# Substitutions in a nanobody designed against a Lachnospiraceae phage tail protein

The target was a phage tail protein from Lachnospiraceae.

Target sequence: MAKVYKTKSGDTWDIVAKEVYGDELYTSFLMGNNQKYLDYFIFPEGLLLEIQDKPDNDDDFLPDWRR

Starting nanobody, numbered sequentially along the chain: QVQLQESGGGLVQAGGSLRLSCAASGQTSGLIIMGWFRQAPGKEREFVALILMREGSTYYADSVQGRFTISRDNAETTVYLQMNSLKPEDTAVYYCAALVRDLRDRDRYSEYWGQGTQVTVSS

Modelled complex:
């Protein structure tokens, strides 16, 4: 079940990925699920980011050449 | 402290191509994201493309998807924007931007911008 993260002023994509997934490696996963906000590098207060459950070796997450 | 130097802008006919470059210099070990934005006269600045410097993942605005390609050099300090099938509505000043993590004594992030390079697409 997806949940929502409300940004704080000064958040960045990698700060949020570390906060919600525990690892900055998920930065691209977070960005891919929230592409309407890609015009921000440093977030203002109050944006609502969708937090999808992180994949556990999900094949749909793998690069095309590995499918 | 990071400096961004854009190049490659100019005048081109519709249907033509241009390649923009943005070279980052200074304390570039903290580069997280680089990207391109553009602003036409009387309009708000809009997102064009970005690339995550560590992973290489790329993202594009809908208006340029399929026509523009962002890439980076092997040193991961220069990014390129290949603009193909240019249209008059692509006319704007194109700005390079970077998100950089400050590595001095704390985890601070700064946003840096280049001076902009003019792209003009004539019909």

All structures and binding outcomes described here were computed rather than measured.

## 1. Ser110Tyr

Binder Ser110, in CDR3, grazed target Ile42. Replacing it with tyrosine was predicted to be neutral, and the starting design remained the current lead. The ring also only brushed Ile42, so its extra surface apparently went unused.

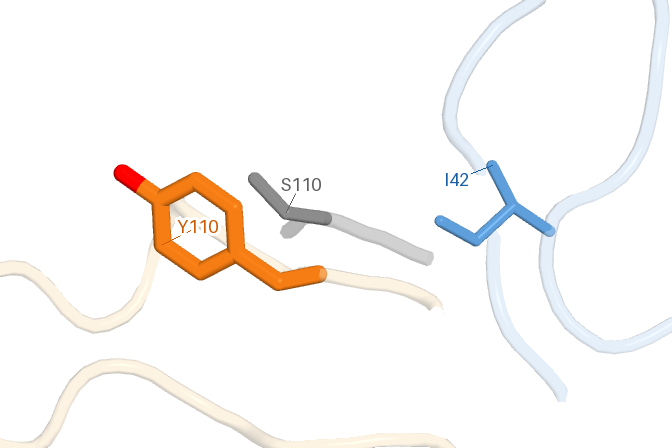
Ser110Tyr beside target Ile42, with the old side chain in gray, the new one in orange and the target in blue. These views use one predicted model apiece and draw its polar contacts as dashes; the text goes by what most predictions agree on, which may be fewer bonds.

## 2. Glu55Phe and Tyr59Leu

In CDR2, Glu55 lay at the fringe of target Glu24, Leu25 and Ser28. Binder Tyr59 hydrogen-bonded to the backbone of target Ser28 and rested against Met31, Gly32, Gln35 and Leu38. Predicted binding was weaker with Glu55Phe and Tyr59Leu, which were dropped. No reliable binding arrangement emerged. Leucine may cover the target helix less well than a flat ring, although either substitution could have been responsible.

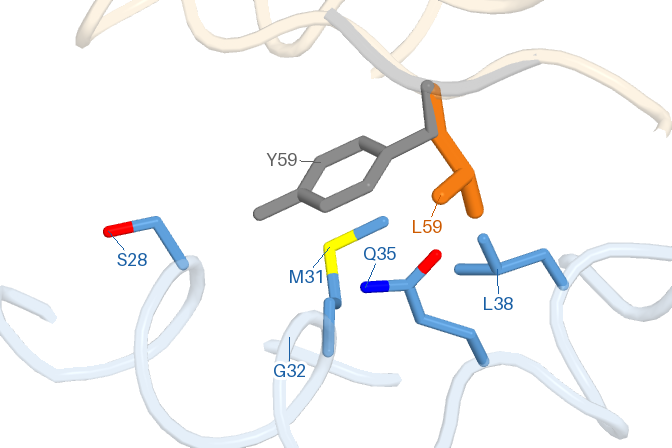
Tyr59Leu laid onto the earlier design's pose, with target Ser28, Met31, Gly32, Gln35 and Leu38.

## 3. Ser110Arg

Arginine replaced the binder serine that skimmed target Ile42. By the model, this variant was about as likely to bind as the current lead, and it was not retained. Arg110 kept the same marginal contact and formed no salt bridge, suggesting that its charge had no partner within reach.

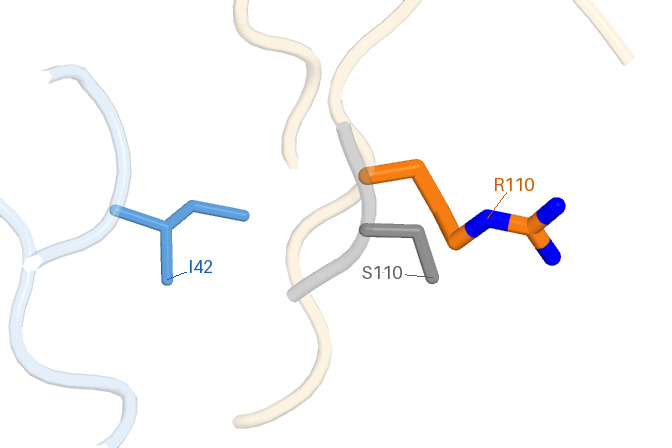
Ser110Arg next to target Ile42.

## 4. Leu99Tyr and Ser110Val

CDR3 residue Leu99 nestled against target Thr12, Phe41 and Ile42, while binder Ser110 only grazed Ile42. Leu99Tyr with Ser110Val was predicted to be strongly deleterious and was discarded. The nanobody could not be placed with confidence. Because position 110 had tolerated larger residues, a poor fit of tyrosine in the leucine's site was the likelier cause, though it was not isolated.

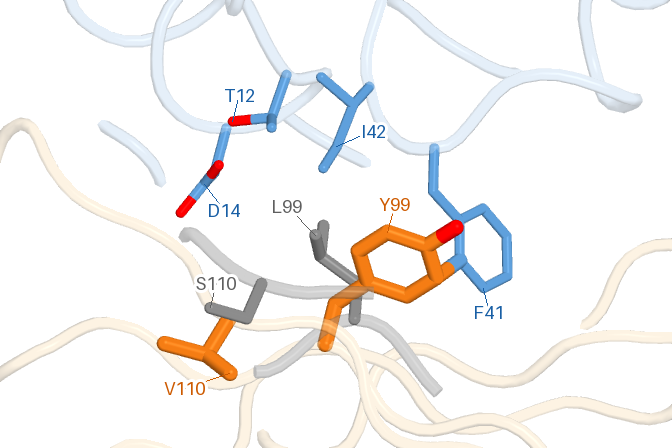
Leu99Tyr and Ser110Val with target Thr12, Asp14, Phe41 and Ile42.

## 5. Tyr59His and Glu111Trp

Binder Tyr59 covered the target surface around Met31 and Gly32, and Glu111 of CDR3 leaned on target Phe41. With histidine and tryptophan in these positions, the nanobody was much less likely to bind, by the model, and the current lead stood. Its placement was uncertain. The smaller, more polar histidine may have suited the helix poorly, or tryptophan may have crowded Phe41.

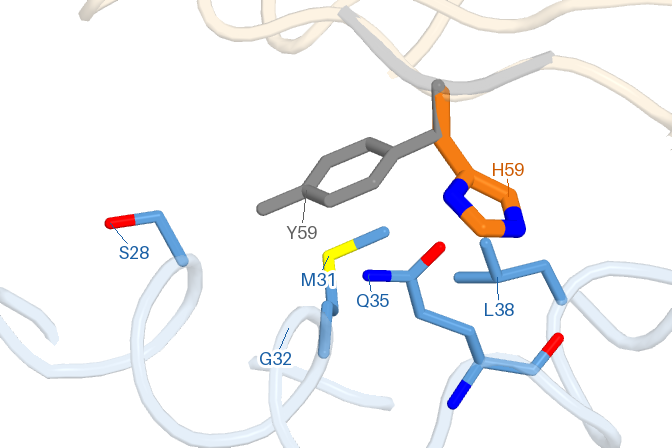
Tyr59His superimposed on the earlier design's pose, near target Ser28, Met31, Gly32 and Leu38.

## 6. Asp102Ser

Asp102, in CDR3, had no persistent contact with the target. The change to serine was predicted to be harmless but offered no gain, so it was left out. Serine made no lasting contact either, consistent with a position outside the interface.

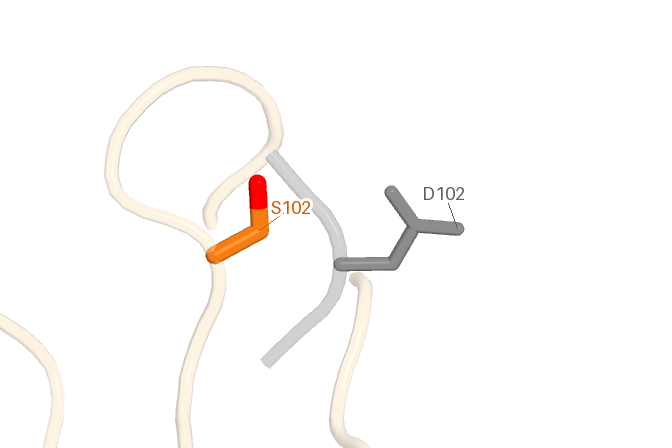
Asp102Ser, with no target residue close enough to be drawn.

## 7. Ile33Trp and Leu52Trp

Ile33 of CDR1 touched target Trp13, Met31 and Phe41, and Leu52 of CDR2 met target Thr27 and Met31. Converting both to tryptophan made predicted binding far weaker, and neither change was kept. The model found no dependable complex. Two bulky rings around target Met31 probably exceeded the available space.

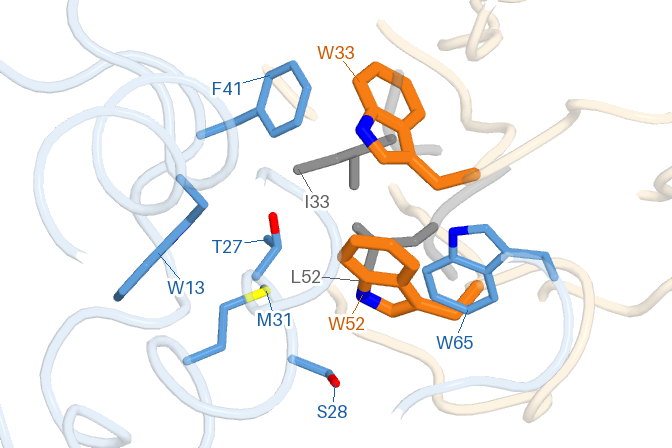
Ile33Trp and Leu52Trp with target Trp13, Thr27, Met31 and Phe41.

## 8. Gly35Leu and Glu111Arg

Binder Gly35, in CDR1, lay just within reach of target Phe41, which binder Glu111 contacted more fully. Gly35Leu and Glu111Arg together were predicted to be very harmful and were rejected. No clear pose remained. A leucine in place of glycine could have taken room needed by Phe41, but its effect could not be separated from the charge reversal.

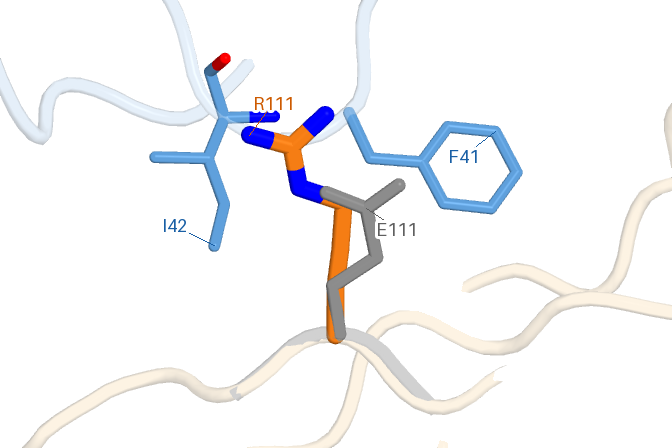
Glu111Arg laid onto the earlier design's pose, beside target Phe41 and Ile42.

## 9. Ile33Leu and Ala97Phe

Binder Ile33 and CDR3 residue Ala97 both lay against target Phe41, with Ile33 also reaching Trp13 and Met31. The variant carrying Ile33Leu and Ala97Phe was far less likely to bind, by the model, and was set aside. Its orientation was unresolved. Phenylalanine may have filled the space that alanine left for the target's ring, although the altered branching at position 33 could also have mattered.

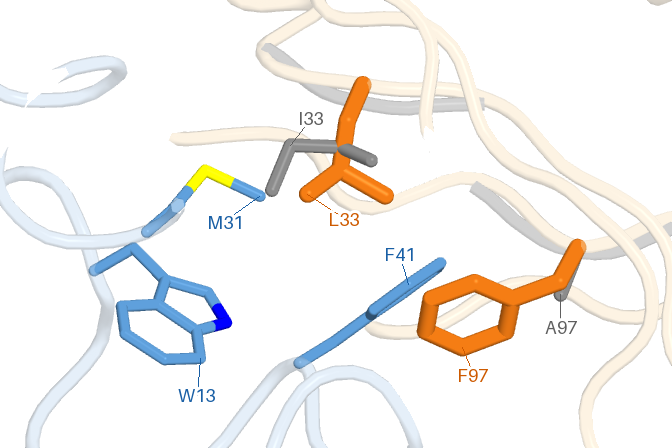
Ile33Leu and Ala97Phe overlaid on the earlier design's pose, with target Trp13, Met31 and Phe41.

## 10. Glu55Leu and Ser110Asp

Both binder positions were peripheral, Glu55 near target Glu24, Leu25 and Ser28, and Ser110 near target Ile42. Predicted binding was much weaker with leucine and aspartate there, so the current lead was unchanged. The model gave no trustworthy placement, and such faint original contacts did not explain so large a loss.

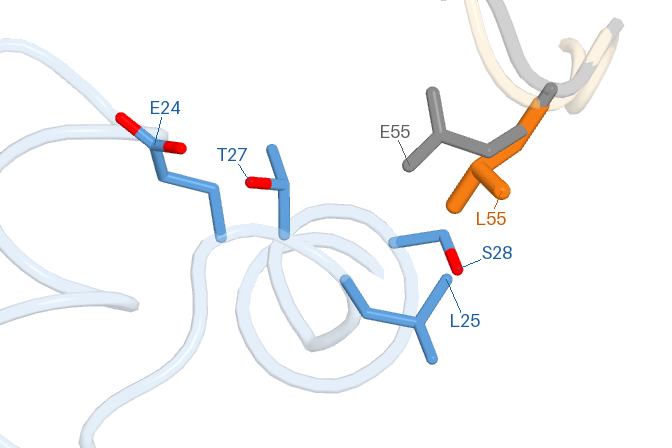
Glu55Leu mapped onto the earlier design's pose, near target Glu24, Leu25, Thr27 and Ser28.

## 11. Tyr59Phe and Glu111Val

Tyr59Phe removed the hydroxyl from the binder ring that hydrogen-bonded to the backbone of target Ser28. Glu111Val removed a charge beside target Phe41. The pair was predicted to be beneficial, and this variant became the current lead.

Phe59 lost the hydrogen bond and the Gln35 contact but lay against target Ser28, Met31, Gly32 and Leu38. Val111 touched both Phe41 and Ile42 of the target. The ring thus appeared sufficient without its hydroxyl, and an uncharged residue may have better suited Phe41. Neither substitution could be credited alone.

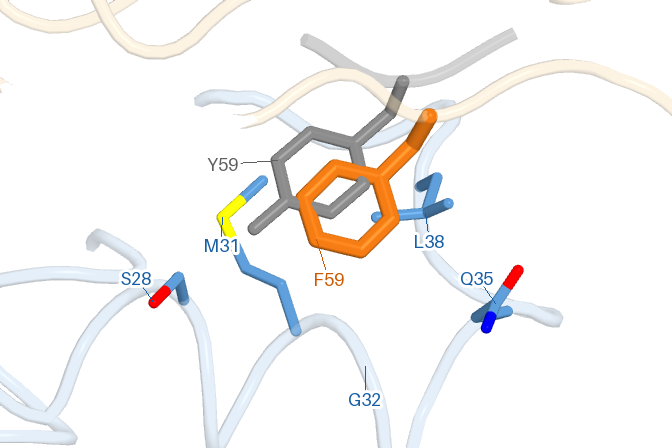
Tyr59Phe with target Ser28, Met31, Gly32, Gln35 and Leu38.

## 12. Glu55Arg

In the current lead, binder Glu55 lightly touched target Ser28 and Trp65. Arginine at this position was predicted to be harmful and was not adopted. It only grazed target Leu25 and formed no salt bridge, despite the target's many acidic residues. Glutamate may have been the better polar partner for Ser28, though these slight contacts offered little explanation.

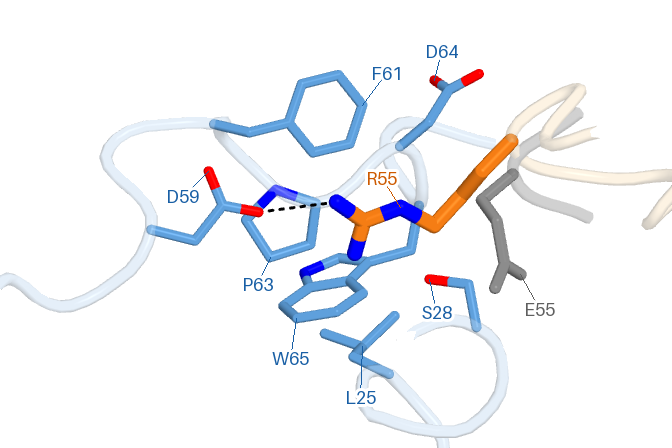
Glu55Arg with target Leu25, Ser28, Asp59, Asp64 and Trp65.

## 13. Glu55Ile and Phe59Gln

Binder Glu55 skirted target Ser28 and Trp65, while Phe59 spanned target Ser28, Met31, Gly32 and Leu38. Introducing isoleucine and glutamine, respectively, was predicted to be highly deleterious, and the variant was abandoned. It had no well-defined pose. A flexible amide was probably a poor replacement for the ring, but every replacement of Glu55 had also accompanied a loss.

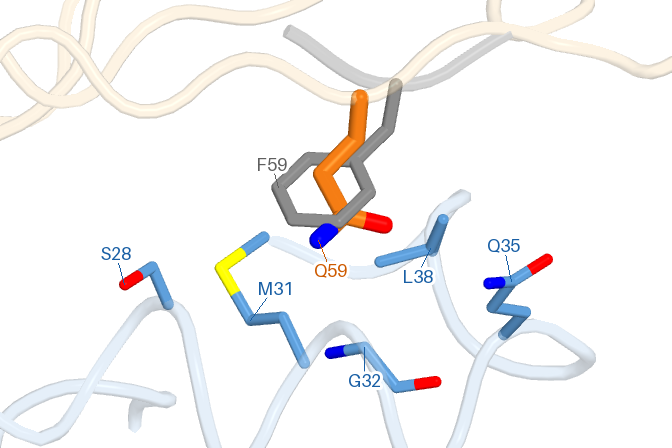
Phe59Gln with target Ser28, Met31, Gly32 and Leu38.

## 14. Leu52Asn

Binder Leu52, which sat against target Thr27, Ser28 and Met31, was changed to asparagine. Predicted binding was essentially unchanged, and the current lead kept leucine.

Asn52 hydrogen-bonded to target Ser28. Elsewhere, binder Ile33 gained contact with target Trp13, and binder Phe47 formed a backbone hydrogen bond with target Asp39. Binder Leu50 shifted from target Met31 to Phe41, and binder Leu99 lost target Ile42. The gains and losses apparently balanced.

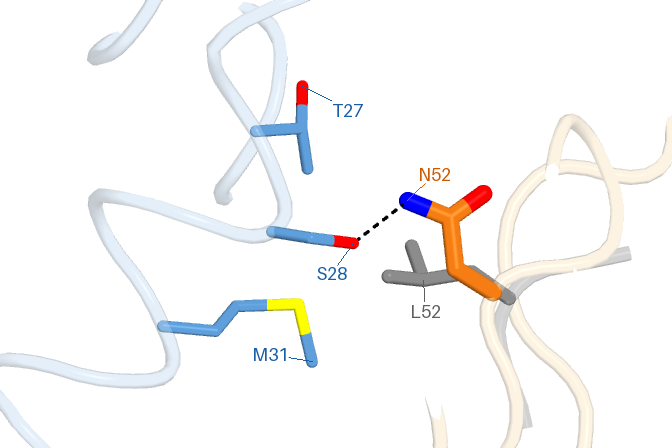
Leu52Asn with target Thr27, Ser28 and Met31.

## 15. Leu99Gln

Glutamine replaced the CDR3 leucine that contacted target Thr12, Phe41 and Ile42. This single substitution left the nanobody much less likely to bind, by the model, and it was discarded. No convincing complex formed. Together with the earlier tyrosine variant, the result suggested that this greasy site needed a nonpolar side chain of about leucine's size.

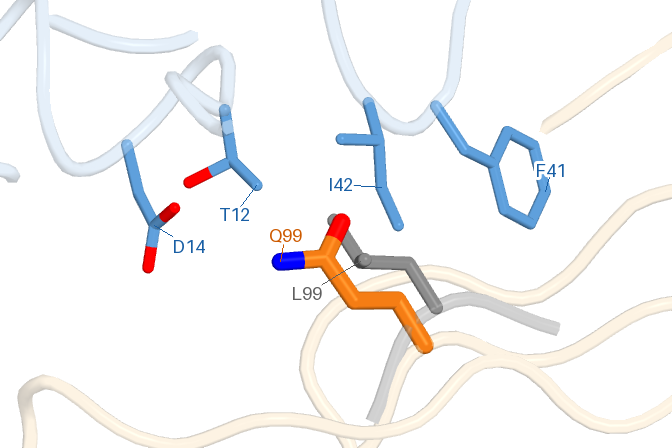
Leu99Gln with target Thr12, Asp14, Phe41 and Ile42.

## 16. Val111Gln

Binder Val111 rested against target Phe41 and Ile42. Changing it to glutamine was predicted to be very helpful, and the variant became the current lead, retaining Phe59.

Gln111 contacted Phe41 but no longer Ile42, so the contacts did not explain the gain. Glutamine may have combined the reach of the original glutamate with a neutral end group better suited to an aromatic neighbor on an acidic target.

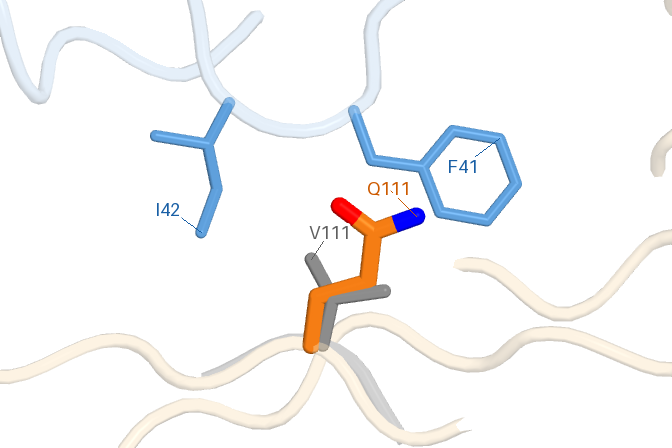
Val111Gln beside target Phe41 and Ile42.

## 17. Arg54Asn and Tyr109Phe

Arg54 of CDR2 brushed target Leu25. Tyr109 of CDR3 lay along target Thr12, Asp14 and Ile15 and hydrogen-bonded to Asp14. With Arg54Asn and Tyr109Phe, predicted binding became far weaker, and the current lead was retained.

Asn54 had no stable contact. Phe109 kept the tyrosine's neighbors but lost the hydrogen bond, and a new salt bridge from binder Arg101 to target Asp14 did not compensate. The missing hydroxyl was a plausible cause, as was the removal of a positive charge.

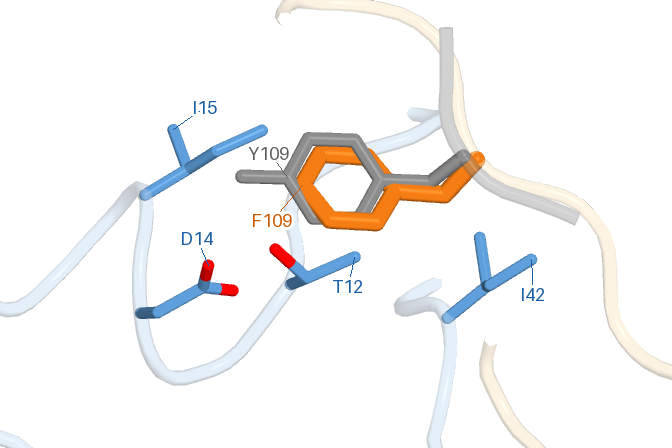
Tyr109Phe with target Thr12, Asp14, Ile15 and Ile42.

## 18. Ile32Tyr and Ile33Arg

In CDR1, Ile32 made glancing contact with target Asp14, and Ile33 abutted target Phe41. The combination of Ile32Tyr and Ile33Arg was predicted to be severely deleterious and was not carried forward. The binding mode became uncertain. A long, charged arginine probably fitted poorly beside Phe41, although the tyrosine may have contributed.

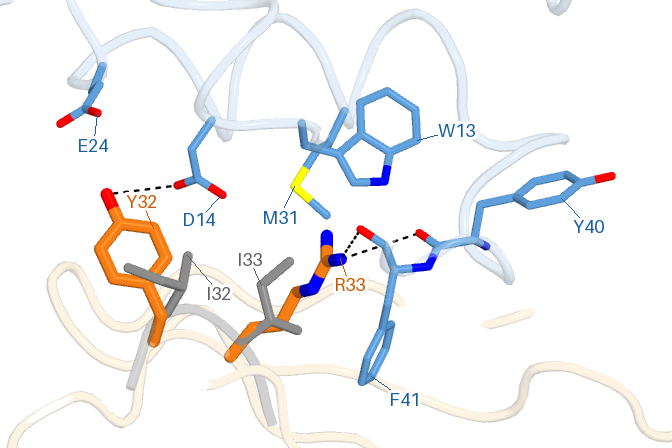
Ile32Tyr and Ile33Arg with target Trp13, Asp14, Met31 and Phe41.

## 19. Leu52Ile and Gln111Glu

Binder Leu52 contacted target Thr27, Ser28 and Met31, and binder Gln111 touched target Phe41. Leu52Ile with Gln111Glu, which restored the starting glutamate, made the nanobody far less likely to bind, by the model. Both were rejected.

Ile52 kept Ser28 and Met31 but lost Thr27, while Glu111 still met Phe41. Since position 52 had tolerated asparagine, the returning negative charge was the stronger suspect, though isoleucine's different shape could not be excluded.

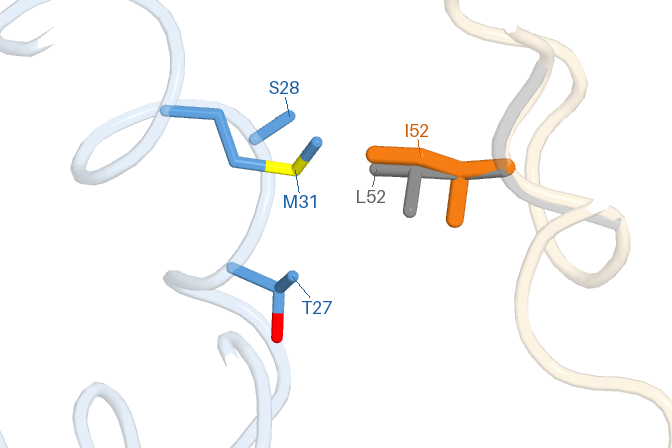
Leu52Ile with target Thr27, Ser28 and Met31.

## Final design and what the predictions favored

Variant 16 was the best design overall. It differed from the start by Tyr59Phe and Glu111Gln, had a confidently modelled interface, and showed far stronger predicted binding.

Final sequence: QVQLQESGGGLVQAGGSLRLSCAASGQTSGLIIMGWFRQAPGKEREFVALILMREGSTFYADSVQGRFTISRDNAETTVYLQMNSLKPEDTAVYYCAALVRDLRDRDRYSQYWGQGTQVTVSS

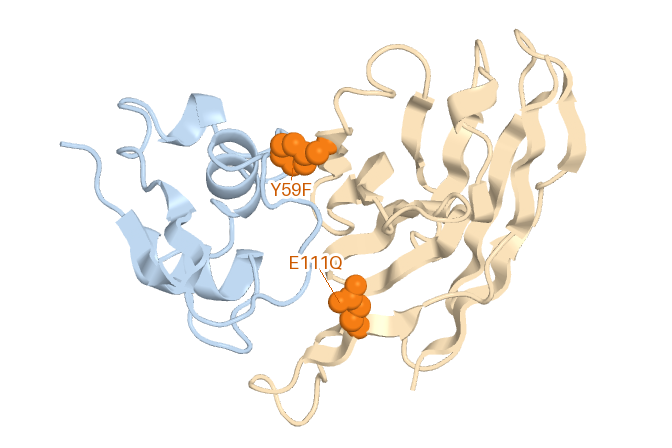
The final complex, with the target in pale blue, the binder in pale orange and the side chains that differ from the start as orange spheres.

The modelled interface centered on target Phe41, a loop residue surrounded by binder Ile33, Phe37, Ala97, Leu99 and Gln111. The predictions favored leucine at 99 and neutral glutamine at 111, with weaker evidence from paired substitutions for keeping Ile33 and the small Gly35 and Ala97. Added bulk or charge around Phe41 consistently accompanied losses.

A second patch, the target helix around Met31 and the nearby Leu38, was covered by binder Phe47, Leu50, Leu52 and Phe59. Here the predictions favored a six-membered aromatic ring at 59 and a medium-sized residue, leucine or asparagine, at 52.

At the polar edges, binder Tyr109 hydrogen-bonded to target Asp14, binder Glu55 hydrogen-bonded to target Ser28, and binder Arg101 formed a salt bridge with target Glu24. The predictions favored keeping Tyr109 and Glu55, while Arg101 was never varied. Single substitutions at 102 and 110 brought no predicted benefit. Overall, the predictions favored a snug, uncharged site for target Phe41, a flat ring against the helix, and intact hydrogen bonds at the rim.